Scientist: The target is inosine 5'-monophosphate dehydrogenase from Bacteroidota.

Target sequence: MRKRELVNTIMTKNMHVVQLEDKLTDVRDLIRKHGFRHVPVVYGKQLVGIISKTDLNRLTFSSLFAGQDEADEAVFDMLTISQVMSHKPRVVKSNETIRDVAEILSNEEFHALPVVDEKDESKLVGIVTTTDVIRYMLDQY

Starting minibinder: QNMPRKLRMLNKLERKVQRYLRGQGASEEEIQYVRDKFAIIRELIRQEEEIARERRRERGLDN

In silico complex, binder last:
């Protein structure tokens, strides 16, 4: 069993992100299109935050009240991604072991972790999910 | 756009949403849910202005 295998071997490298200067509607549209629960927020390639479907749902009315799409749009126009996002997301380095990542995911309420460069912790290089870890474990079977 | 104008716009929006929902027969619980959401939005606006003021102060000290 290769317990020392690194997270960078199982992580998603072709990930969908938003730029800090994008709009909350861009985050909503990305989540709707792909069914993501979390979207990393970057400035260039620098990870600056994470924003979730739950974060957006706290600000919307259309999910519970018919005819409130305009209210949602008005609210999203008043706010920025920076105001809504989590600014210090939990991350892992690309050279951390899959075992360490699995331990974090199993002990915390996270389902996904941004993966950052081993030499530059601000540089986003991937995302690893509980599904990625489970798939890896099944392949060891 | 400055914080007092955003808050005025938000207050107008809340009154509009509440009026519409009451006209549709919304319960007191549904109206309270709307109030709670607008309170969250107001707090986000206030907190960002406070954080931005602190960041400007820190940059001024660093210069």

Colleague: All structures and outcomes here are computed, and none has been measured in an experiment.

Scientist: How does the binder fare with p.Leu13Phe, p.Val34Leu and p.Lys37Arg?

Colleague: It scores far below the start, which remains the working design. Originally, binder Leu13 meets target Ala71 and Ala74, Val34 meets target Phe61 and Phe65, and Lys37 hydrogen-bonds to the target backbone at Asn57, Arg58 and Thr60. Larger residues may crowd these sites, but the mutant cannot be placed reliably.

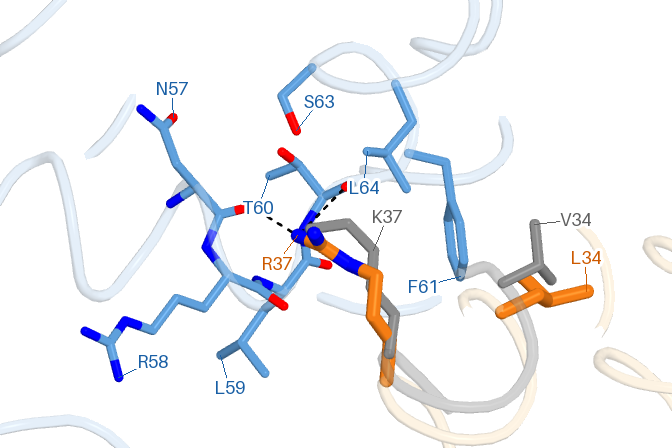
Binder p.Lys37Arg and p.Val34Leu near target Asn57, Thr60 and Phe61, with old side chains gray, new ones orange and target residues blue. Throughout, dashed lines are the polar contacts of just the one model drawn; the text follows the consensus of the predictions, so the two can differ.

Scientist: What about p.Tyr20Leu and p.Leu21Gly, in the first helix?

Colleague: The modelled interface improves, making this the working design. Position 20 only grazes the target with either residue, and Gly21 gives up leucine's packing against target Phe65. However, binder Val17 gains target Phe61 and Gln68, and Lys16 forms a salt bridge with target Glu70. Less bulk may let the helix settle closer.

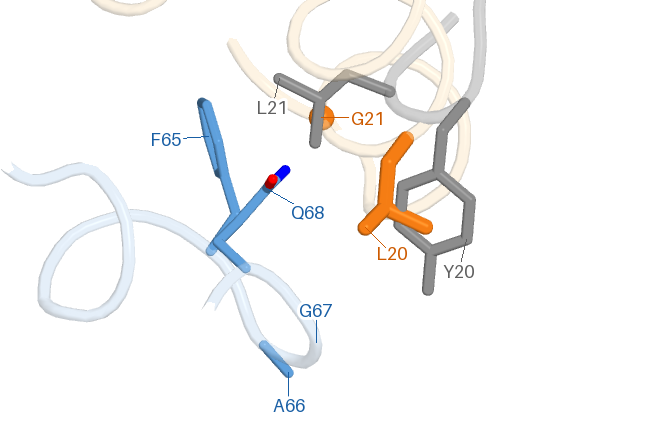
Binder p.Tyr20Leu and p.Leu21Gly beside target Phe65 through Gln68.

Scientist: And p.Leu44Phe with p.Ile45Arg, in the second helix?

Colleague: The calculation strongly disfavors the pair, so it is dropped. Both original residues rest against target Leu79. A bulky ring or a charge could disturb that hydrophobic patch, though no dependable binding arrangement emerges to show it.

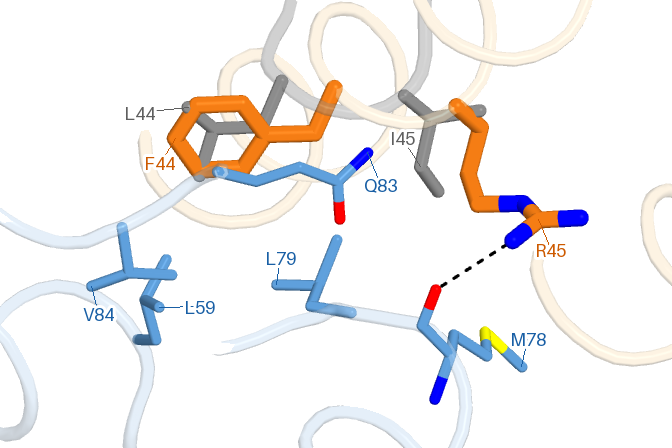
Binder p.Leu44Phe and p.Ile45Arg near target Leu79 and Gln83.

Scientist: What do p.Lys37Ile and p.Ile41Phe do?

Colleague: They score far below the working design and are discarded. Isoleucine lacks the amine that bonds Lys37 to the target backbone, while phenylalanine may overfill the space Ile41 occupies against target Phe61 and Val75. Both are inferences, since the mutant's placement is uncertain.

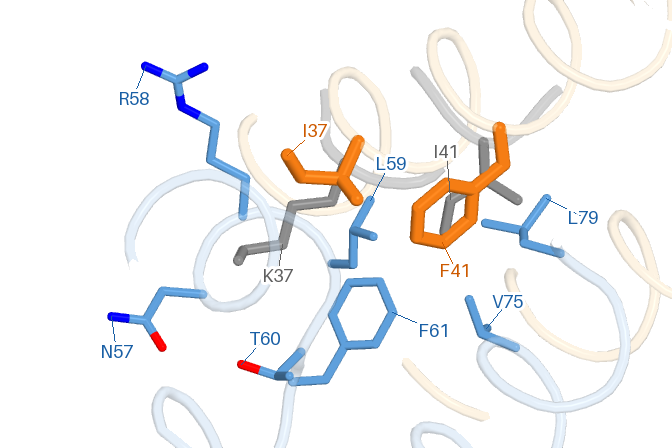
Binder p.Lys37Ile and p.Ile41Phe with target Asn57, Phe61 and Val75.

Scientist: How about p.Lys16Asn and p.Ala26Trp?

Colleague: The modelled interface deteriorates, and neither is kept. Neutral Asn16 loses the salt bridge to target Glu70, and neighboring Val17 loses target Phe61 and Gln68. In the binder's connecting loop, tryptophan reaches only target Phe65, as alanine already does.

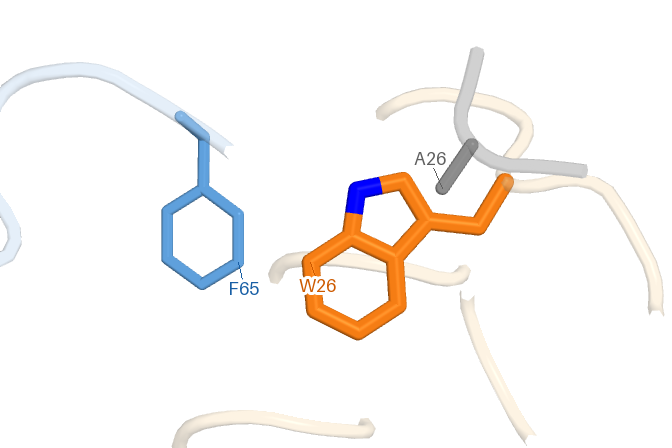
Binder p.Ala26Trp beside target Phe65.

Scientist: What happens with p.Met9Leu and p.Leu10Ala?

Colleague: The mutant scores about level, so the working design stands. On the first helix, Leu9 preserves methionine's hydrophobic contact with target Met78, while Ala10 hardly reaches it. A large side chain at position 10 seems dispensable.

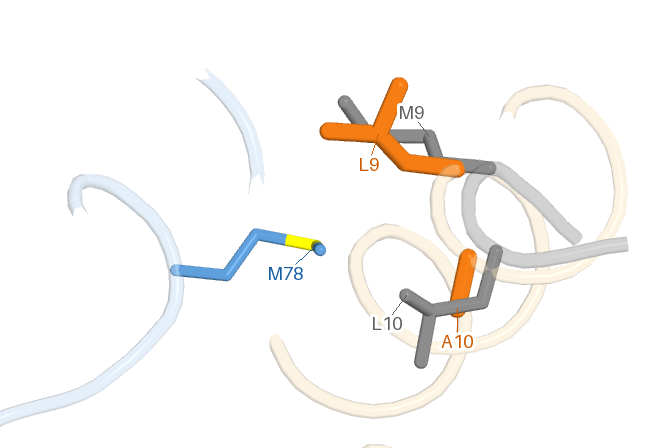
Binder p.Met9Leu and p.Leu10Ala around target Met78.

Scientist: And p.Ala26Ile with p.Leu44Tyr?

Colleague: That combination is computed to be unfavorable and is set aside. Ile26 still meets target Phe65. Tyr44 spreads from target Leu79 onto Leu59, Gln83 and Val84, but the backbone hydrogen bond to Gln83 disappears. Binder Glu30 and Glu48 also lose contacts, so the added bulk may displace other side chains.

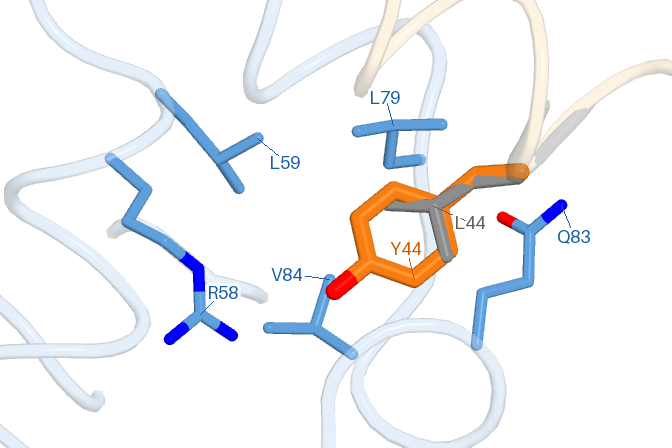
Binder p.Leu44Tyr among target Leu59, Leu79, Gln83 and Val84.

Scientist: What about p.Leu20Tyr and p.Tyr33Glu?

Colleague: This mutant is favored by the calculation and becomes the working design. Now beside Gly21, the restored Tyr20 lies against target Phe65 and Gln68 and hydrogen-bonds to the backbone of Ala66. Binder Glu33 retains the contact with target Leu64. The ring's fit plausibly outweighs the loss of the Lys16 salt bridge, though neither mutation is tested alone.

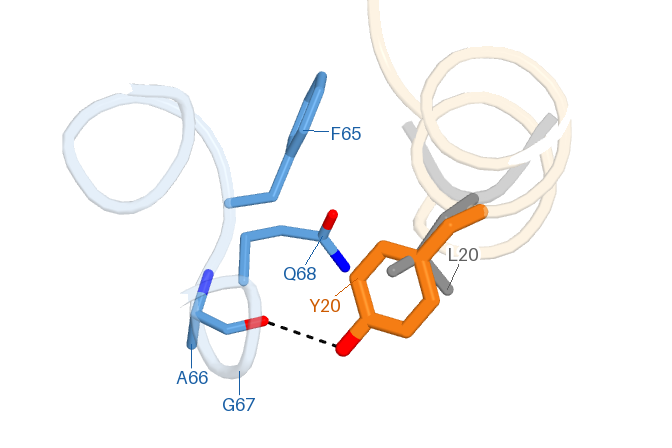
Binder p.Leu20Tyr with target Phe65, Ala66 and Gln68.

Scientist: How do p.Ala26Leu, p.Phe38Ile and p.Leu44Phe fare?

Colleague: The modelled interface deteriorates sharply, so none carries forward. Leu26 keeps target Phe65, Ile38 keeps target Phe61, and Phe44 adds packing with target Gln83 and Val84. Binder Ile45 loses target Leu79, but the contacts do not explain so large a drop.

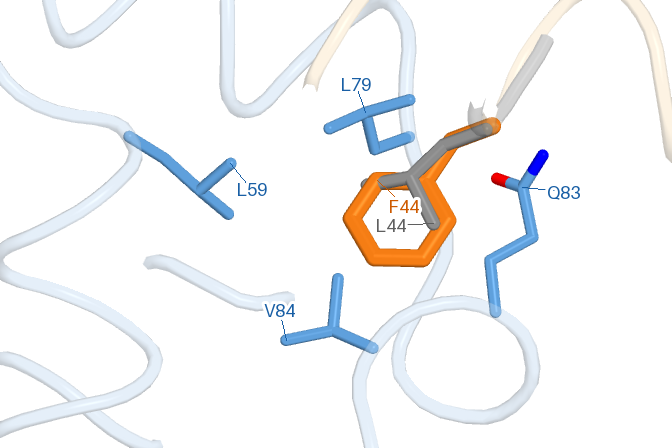
Binder p.Leu44Phe among target Leu59, Leu79, Gln83 and Val84.

Scientist: And p.Val34Phe with p.Lys37Tyr?

Colleague: They are strongly disfavored by the calculation and dropped. Phe34 retains target Phe61 and Phe65. Tyr37 trades lysine's hydrogen bonds to the target backbone at Asn57 and Thr60 for bonding at Leu59, while binder Tyr20 loses its bond to target Ala66. The rings may shift the binder along this target loop.

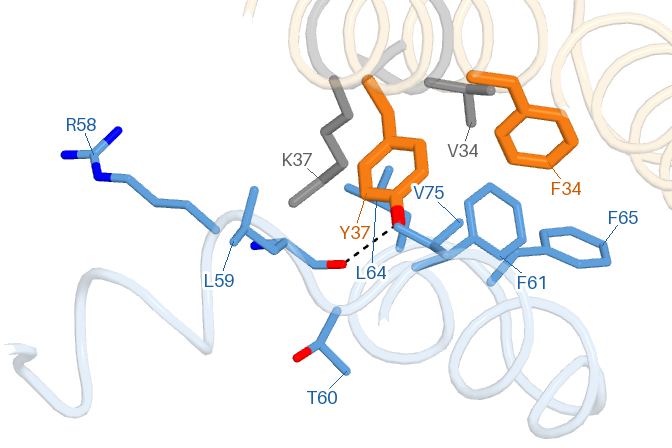
Binder p.Lys37Tyr and p.Val34Phe near target Leu59, Phe61 and Phe65.

Scientist: What comes of p.Lys6Leu and p.Ile41Glu?

Colleague: This mutant scores far below the working design, which stays. No trustworthy complex is predicted. Leucine's side chain cannot reproduce the hydrogen bond from Lys6 to the backbone of target Met78, and Glu41 would put a charge against hydrophobic target Phe61 and Val75, probably a costly burial.

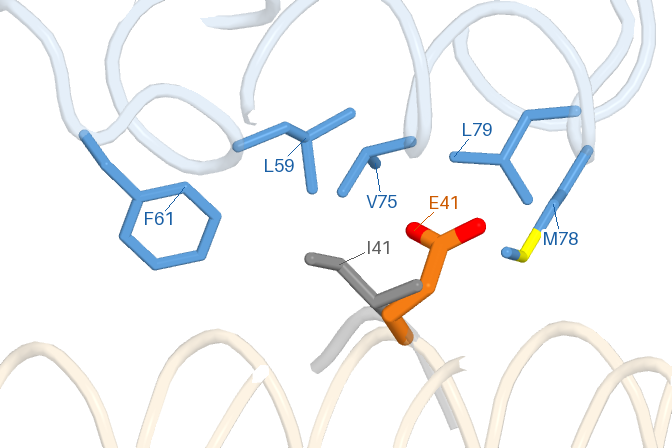
Binder p.Ile41Glu, overlaid on the earlier design's pose, near target Phe61 and Val75.

Scientist: What about p.Glu33Arg and p.Phe38Leu?

Colleague: The calculation is essentially indifferent, and neither is adopted. Arg33 still meets target Leu64, suggesting that charge matters little there. Leu38 keeps a hydrophobic contact with target Phe61, although binder Ile41 and Ile45 lose some packing.

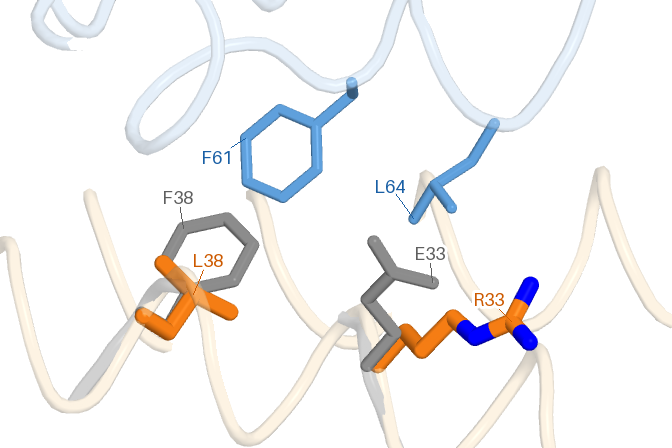
Binder p.Glu33Arg and p.Phe38Leu beside target Phe61 and Leu64.

Scientist: And p.Leu10Ala, p.Arg55Val and p.Arg59Leu?

Colleague: Together they are computed to be favorable, and all enter the working design. Neither arginine, late in the second helix, holds a lasting contact. Now binder Leu59 nestles against target Tyr43 and Val48, Val55 skims the surface, and Ile51 gains target Ser82 and Gln83. Ala10 largely releases target Met78. Replacing charges with hydrophobic groups appears to extend the interface, though individual contributions are unresolved.

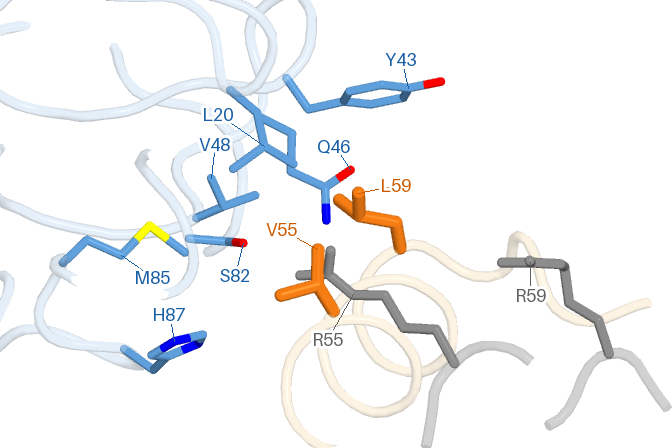
Binder p.Arg59Leu and p.Arg55Val near target Tyr43, Val48 and His87, with the old binder overlaid on the new pose.

Scientist: What do p.Ile51Thr and p.Glu54Arg change?

Colleague: The modelled interface is about as good as before, so the working design stays. Thr51 keeps target Ser82 and Gln83. Arg54, unlike glutamate, reaches target His87, as does binder Glu58, but the extra contacts bring no clear benefit.

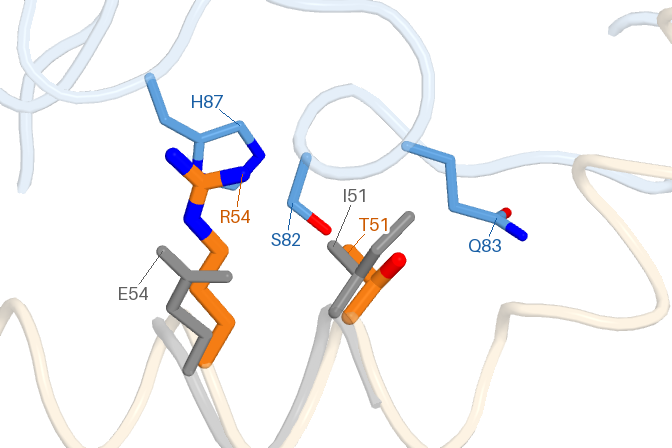
Binder p.Ile51Thr and p.Glu54Arg with target Ser82, Gln83 and His87.

Scientist: How about p.Lys16Arg and p.Leu59Ile?

Colleague: They score roughly even and are not retained. Arg16 only brushes target Glu70 and Ala71, where lysine has no persistent contact. Ile59, branched nearer the backbone, keeps target Tyr43 but loses Val48, perhaps offset by binder Val55 meeting target Leu20.

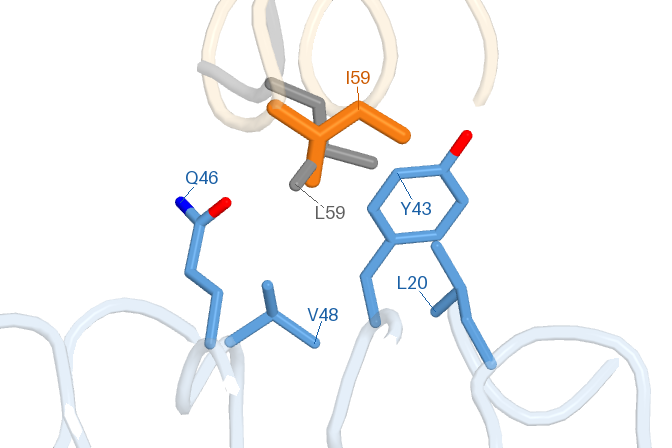
Binder p.Leu59Ile near target Tyr43 and Val48.

Scientist: And p.Val34Ile with p.Ile41Tyr?

Colleague: The pair is computed to be highly unfavorable and is discarded. Both positions keep their partners, and Tyr41 adds a hydrogen bond to the backbone of target Leu59. Yet binder Val17 and Glu30 lose target Phe65, and Lys37 switches from target Asn57 to Arg58. The extra volume may disturb the surrounding fit.

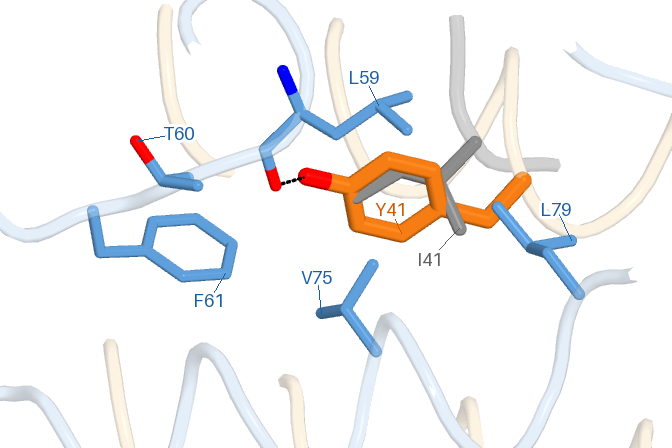
Binder p.Ile41Tyr among target Leu59, Phe61 and Val75.

Scientist: What about p.Val17Ile, p.Tyr20Phe and p.Ala52Glu?

Colleague: They are computed to be about neutral, leaving the working design unchanged. Ile17 adds target Ala71, and Glu52 just grazes target Thr80. Phe20 loses the hydrogen bond to target Ala66 but retains the ring's packing, hinting that the hydroxyl is optional.

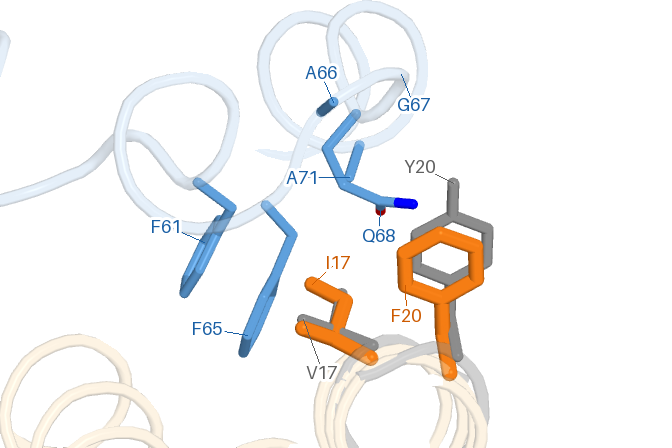
Binder p.Val17Ile and p.Tyr20Phe near target Phe61, Phe65, Gln68 and Ala71.

Scientist: Which design is best overall?

Colleague: The one carrying p.Leu10Ala, p.Leu21Gly, p.Tyr33Glu, p.Arg55Val and p.Arg59Leu. It scores far above the start, with a confidently predicted interface.

Its sequence: QNMPRKLRMANKLERKVQRYGRGQGASEEEIQEVRDKFAIIRELIRQEEEIAREVRRELGLDN

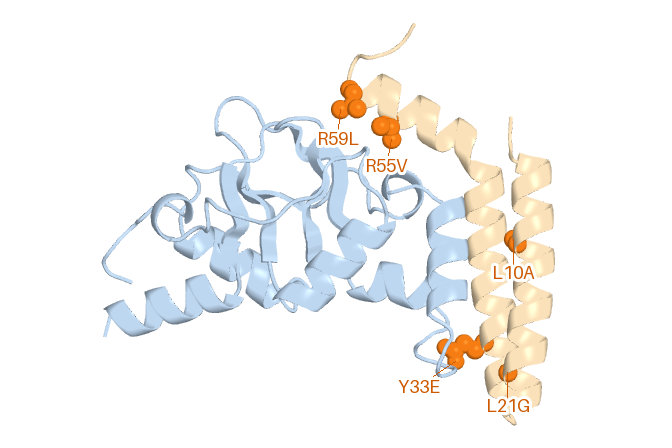
The whole final complex, with the target pale blue, the binder pale orange and side chains differing from the start as orange spheres.

Scientist: So what does this target want from a binder?

Colleague: The predictions favor close-fitting hydrophobic cover for target Phe61, Phe65 and Val75, supplied by binder Val17, Val34, Phe38 and Ile41. They also favor an aromatic ring at binder position 20 beside Gly21, and Lys37 donating hydrogen bonds to the target backbone. Around that core, binder Lys6 and Met9 engage target Met78, Leu44 covers target Leu59 and Leu79, and an aliphatic residue at binder position 59 reaches target Tyr43.

Binder positions 10 and 33 look tolerant. Every mutant that enlarges Ala26 or Val34, replaces Lys37, puts a ring or charge at 41, or puts a ring at 44 is disfavored, although always alongside other mutations. The predictions favor keeping those sites as they are, even where a larger residue would touch more of the target.